A surface built largely from loops, with oily and aromatic side chains lying among charges and polar groups, poses a chemical problem: a binder has to cover the grease while replacing the hydrogen bonds it takes from water. Our nanobody faced such a surface on Protein yippee-like from Dinophyceae, possibly a single domain of it.

Here was the target: MGRFFQRFYNDDEPVYCCAACGAHVAQYKDLLSTNFRGRTGNALLFNQVINVTAGPLEDSVMTTGLHTIRCLFCVVCEERVGWKYEVAFEEDQKYKEGRFILEEELLSSTVQGMN

And here was the starting nanobody: QVQLVESGGGLVQAGGSLRLSCAASGNLRNIIEVGWYRQTPGSQRELVATIFNFRRPGAGNTNYVDSVKGRFTISGDNAKNTVYLQMSSLKPEDTAVYYCNLLQIIDRDGNAERYWGQGTQVTVSS

Every structure was computed, and the effect of each mutation was inferred from a predicted interface rather than measured. Numbering runs sequentially along each chain, not by an antibody scheme. Mutations were always in the binder, and each mutant was compared with the baseline, the best design up to that point.

The mutant with I105Y and G110Y, both in CDR3, was predicted to be a far weaker binder. Ile105 had rested against target Phe36 and Tyr95, while the Gly110 backbone hydrogen-bonded to that tyrosine. The new rings may have crowded this patch, but the mutant could not be placed reliably enough to tell.

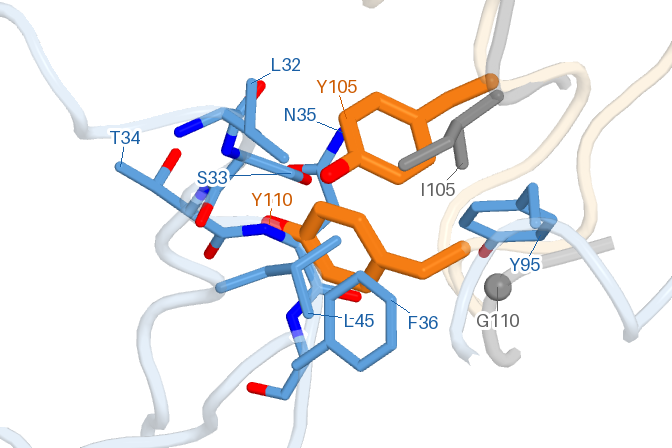
I105Y and G110Y laid onto the earlier pose near target Phe36 and Tyr95, with old side chains gray, new ones orange and target residues blue. Dashes in these pictures mark polar contacts in a single prediction; only those that persist from model to model count as bonds in the text.

F52G with G110P was thought to leave the binder much less able to bind. In CDR2, Phe52 had covered target Leu32 and Asn47. Glycine removed that ring, and proline restricted the backbone at 110. Either could have mattered, and no dependable pose emerged.

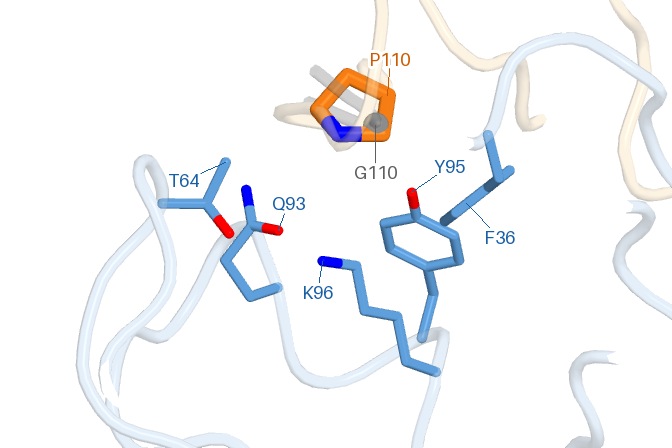
G110P near target Phe36, Gln93 and Tyr95.

With I32E and R56F, much predicted affinity was lost. Ile32 in CDR1 had met target Leu32, an unpromising neighbor for a charge. Arg56 in CDR2 had lain against target Tyr28 and Leu31, giving the latter's backbone a hydrogen bond that phenylalanine cannot make. The mutant's placement was uncertain.

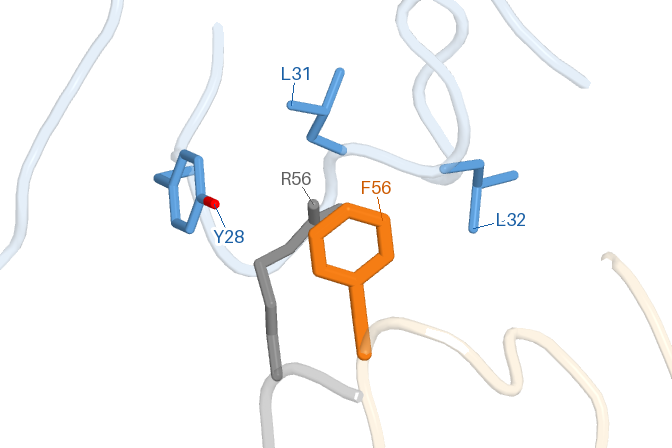
R56F near target Tyr28, Leu31 and Leu32.

Given F52P and R56I, affinity was expected to decrease. CDR2 surrendered both the ring over target Leu32 and the arginine's hydrogen-bond donor. Without a trustworthy pose, I could not say which mattered.

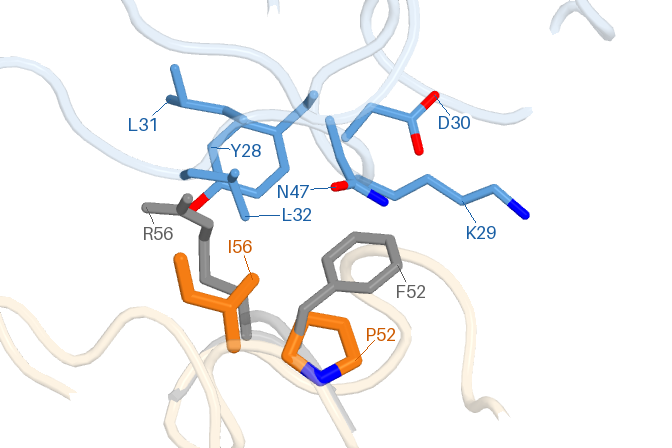
F52P and R56I near target Tyr28, Leu31, Leu32 and Asn47.

The mutant with R56I and I105L was predicted to be a far stronger binder. Ile56 kept the contact with target Tyr28, while Leu105 kept target Phe36 and exchanged Tyr95 for Asn35. Binder Asn53 lost its bond to the target's Lys29 backbone, but binder Arg108 now leaned on target Asn35 and hydrogen-bonded to the backbone of Phe36 and Arg37. Leucine's different branching may have let CDR3 settle there, although neither mutation was tested alone. This became the baseline.

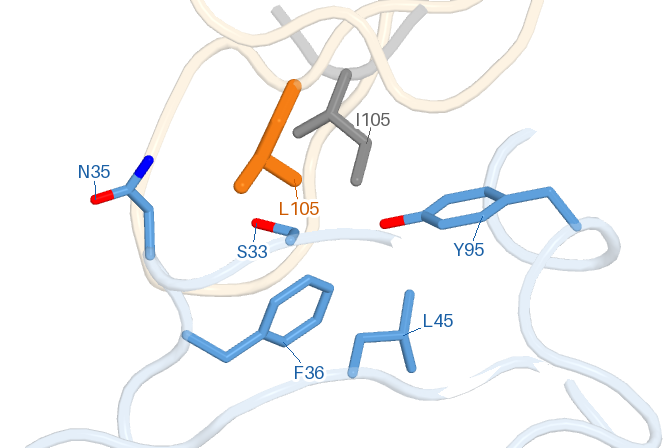
I105L near target Asn35, Phe36 and Tyr95.

N53M with D109S was thought to leave the binder far less able to bind. In the new baseline, Asn53 in CDR2 hydrogen-bonded to the target's Tyr28 backbone, and Asp109 in CDR3 formed a salt bridge with target Arg37. Methionine lacked the donor and serine the charge, and no convincing complex was found.

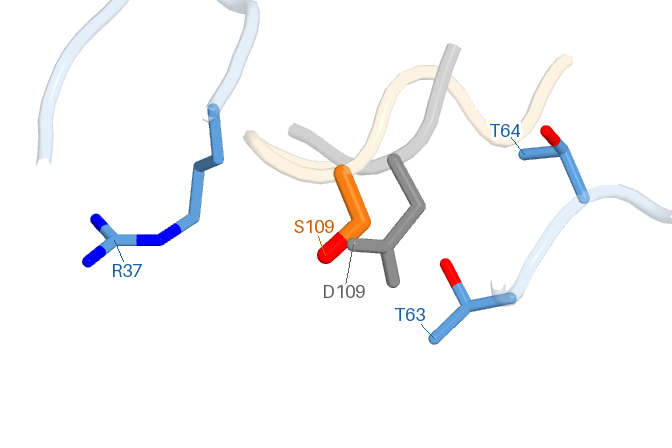
D109S near target Arg37, Thr63 and Thr64.

With D109L alone, predicted affinity was lost. Leucine gave up the salt bridge and only grazed target Thr63 and Thr64. Neighboring binder Arg108 also lost its hold on target Asn35 and the Phe36 backbone, suggesting that the charge pair steadied the loop.

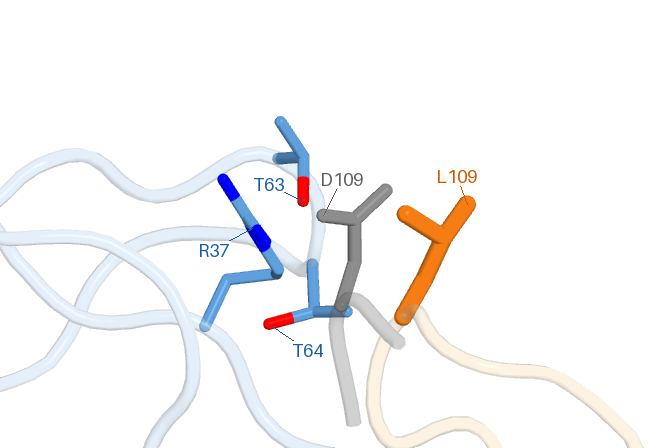
D109L near target Arg37, Thr63 and Thr64.

Given L105K and D109K, affinity was expected to fall sharply. One lysine replaced the oily contact with target Phe36, and the other replaced the acid facing target Arg37. Charge burial and repulsion were plausible causes, though the pose was too uncertain to check.

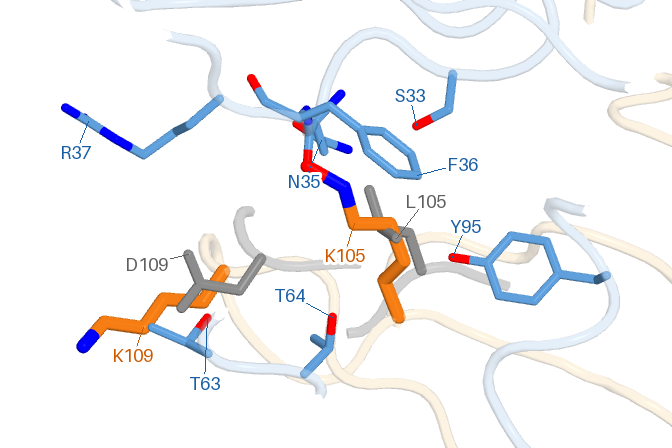
L105K and D109K near target Asn35, Phe36 and Arg37.

The mutant with I56V and L103V was modelled as a much weaker binder. Val56 still reached target Tyr28, but Val103 in CDR3 scarcely met target Tyr95, where leucine had fitted closely. Binder Ile32 lost that tyrosine too, and Arg108 loosened. Shortening 103 seemed the likelier cause, though it was not isolated.

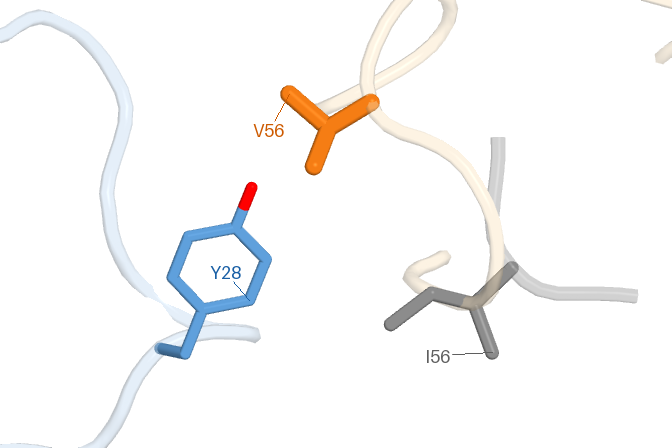
I56V near target Tyr28, with the old binder laid onto the new pose.

I31V with F52H was thought to leave the binder less able to bind. Ile31 in CDR1 had only brushed target Leu32, and valine made no lasting contact. His52 kept Leu32 and gained a hydrogen bond to target Arg99, but let go of target Asp30 and Asn47. The new bond perhaps did not repay the lost coverage.

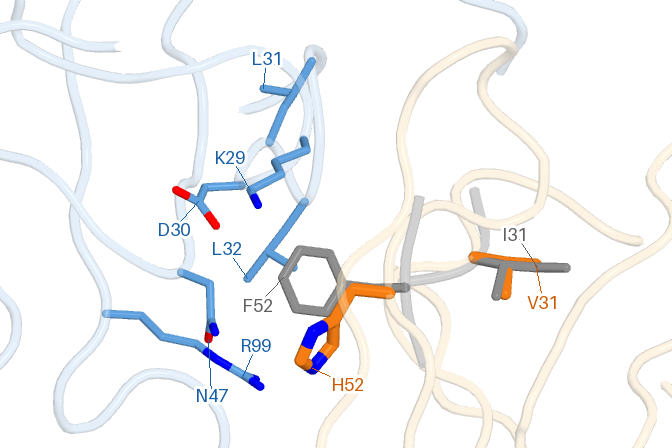
I31V and F52H near target Asp30, Leu32, Asn47 and Arg99.

With I32N and I56F, a great deal of predicted affinity was lost. Ile32 had nestled against target Leu32 and Tyr95, which polar asparagine merely skimmed. Phe56, despite its size, hardly reached target Tyr28. Binder Phe52 and Asn111 also shed contacts, so the disturbance spread beyond both sites.

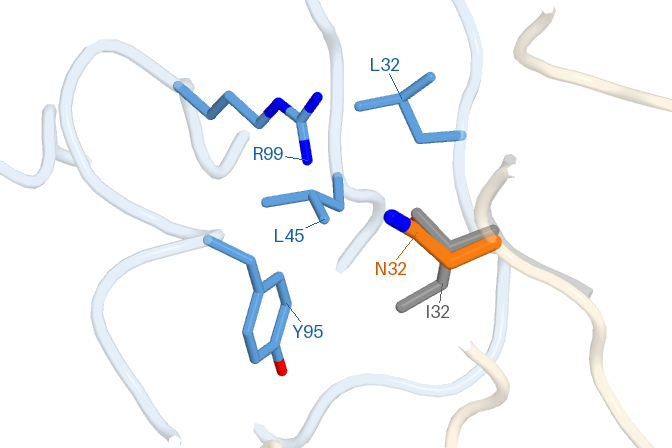
I32N near target Leu32, Leu45, Tyr95 and Arg99.

Given N30Q and F52Y, affinity was expected to decrease. In CDR1, Gln30 kept asparagine's hydrogen bond to target Asn35 and added one to Ser33. However, Tyr52 lost target Asp30, binder Ile32 left target Tyr95, and Arg108 lost its bonds to the target backbone. The local gain apparently could not offset those losses.

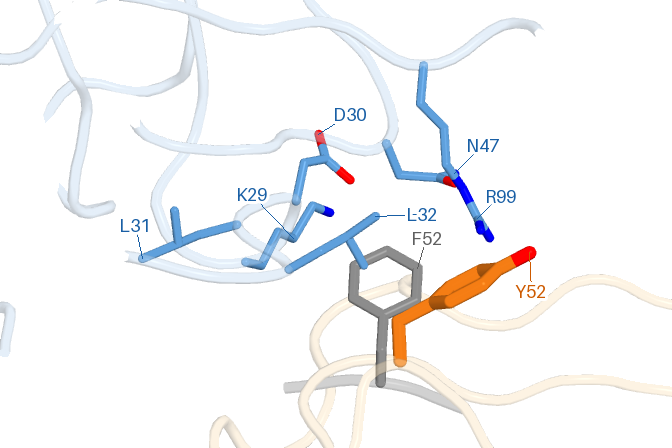
F52Y near target Asp30, Leu32 and Asn47.

The mutant with R108K and N111F, both in CDR3, was predicted to be a far weaker binder. Arg108 had hydrogen-bonded to target Asn42 and the backbone of Phe36 and Arg37. Lysine, without the flat guanidinium group, kept only the unfavorable closeness to Arg37's positive charge. Phe111 traded a hydrogen bond to target Gln93 for contact with Thr64.

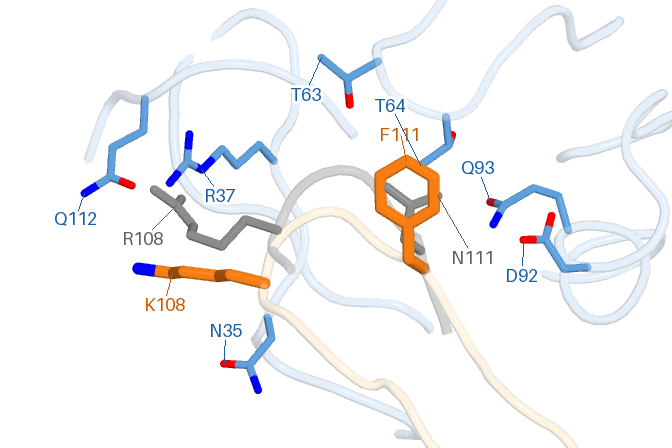
R108K and N111F near target Asn35, Arg37, Thr64 and Gln93.

E113T was thought to leave the binder better able to bind. Neither glutamate nor threonine at this CDR3 position made lasting contact with the target, although binder Arg108 now rested against target Phe36. Any effect was presumably indirect, perhaps through loop shape. The mutation was carried into the baseline.

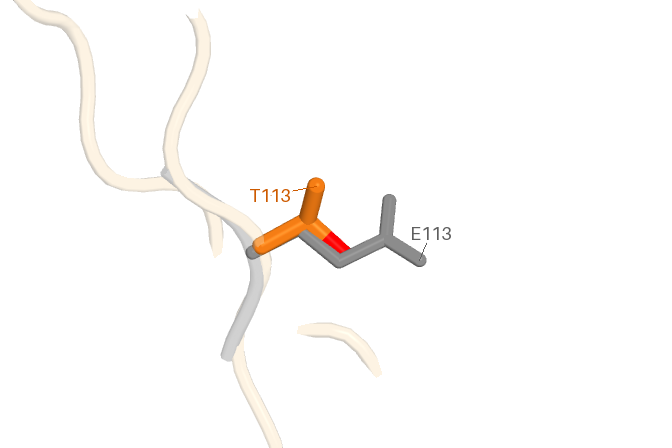
E113T, with no target residue close enough to be drawn.

With D109Y, predicted affinity dropped steeply. Tyrosine abandoned the salt bridge to target Arg37 for glancing contacts with Thr63, Thr64 and Lys96, and binder Arg108 slipped off target Asn35 and Phe36. As with leucine, bulk seemed a poor substitute for charge.

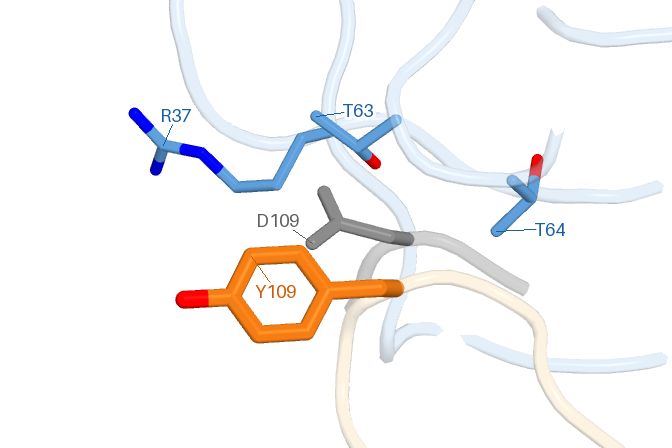
D109Y near target Arg37, Thr63 and Thr64.

Given L103W and D109Y, affinity was expected to decrease greatly. Trp103 kept leucine's contact with target Tyr95 and reached Asp92, but the salt bridge was again missing, and binder Asn30 and Asn53 lost hydrogen bonds. Since D109Y was costly alone, this said little about tryptophan.

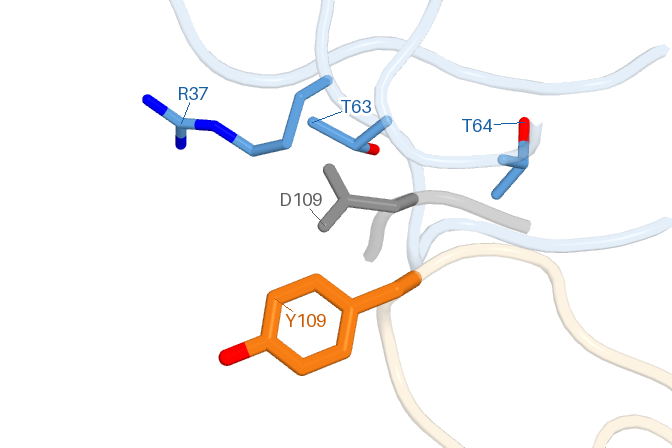
D109Y near target Arg37, Thr63 and Thr64.

The mutant with R108P and G110L was modelled as a much weaker binder. Pro108 kept none of arginine's contacts. Leu110 retained the backbone bond to target Tyr95, added one to Gln93 and reached Asn35 and Phe36, but the pose shifted and binder Asp109 lost its salt bridge. The new contacts seemingly could not replace the grip around target Arg37.

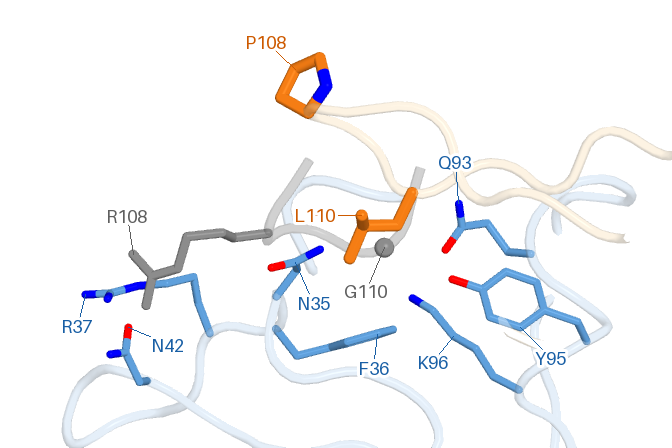
R108P and G110L near target Asn35, Phe36, Arg37 and Tyr95.

F54W with R55K, both in CDR2, was thought to leave the binder better able to bind. Position 54 had no persistent target contact before or after, and Lys55 gave up arginine's hydrogen bond to target Tyr28. The contacts did not explain the gain. Both mutations were kept.

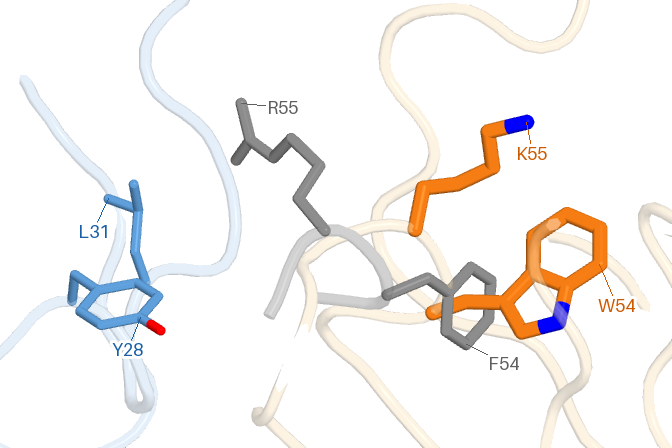
F54W and R55K near target Tyr28 and Leu31.

That mutant was the best overall, carrying F54W, R55K, R56I, I105L and E113T. Its interface was confidently modelled, and it was predicted to bind far better than the starting design.

Its sequence was: QVQLVESGGGLVQAGGSLRLSCAASGNLRNIIEVGWYRQTPGSQRELVATIFNWKIPGAGNTNYVDSVKGRFTISGDNAKNTVYLQMSSLKPEDTAVYYCNLLQLIDRDGNATRYWGQGTQVTVSS

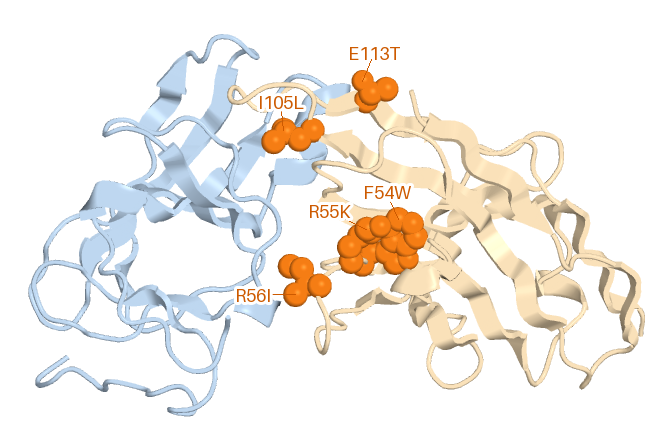
The whole final complex, with the target pale blue, the binder pale orange and side chains that differ from the start as orange spheres.

So what did this target want? The predictions favored well-fitted hydrophobic side chains on the binder: Ile32 and Leu103 against target Tyr95, Phe52 over target Leu32, Ile56 on target Tyr28 and Leu105 against target Phe36. Binder Gly110 lay alongside, bonding through its backbone to target Gln93 and Tyr95.

Around these they favored specific polar partners. The clearest case was an acid at binder 109 facing target Arg37, with Arg108 beside it bonding to that residue's backbone and to target Asn42. Binder Asn30 and Asn53 supplied hydrogen bonds, and binder Glu33 paired with target Arg99, though it was never varied.

The predictions disfavored losing the charge at 109 and, on the weaker evidence of paired mutations, putting polar groups at 32 or 105, shortening 103, or replacing Phe52, Arg108 or Gly110. Extra bulk or an added hydrogen bond was no guarantee of a predicted gain, while positions at or beyond the edge of the interface still offered room to improve.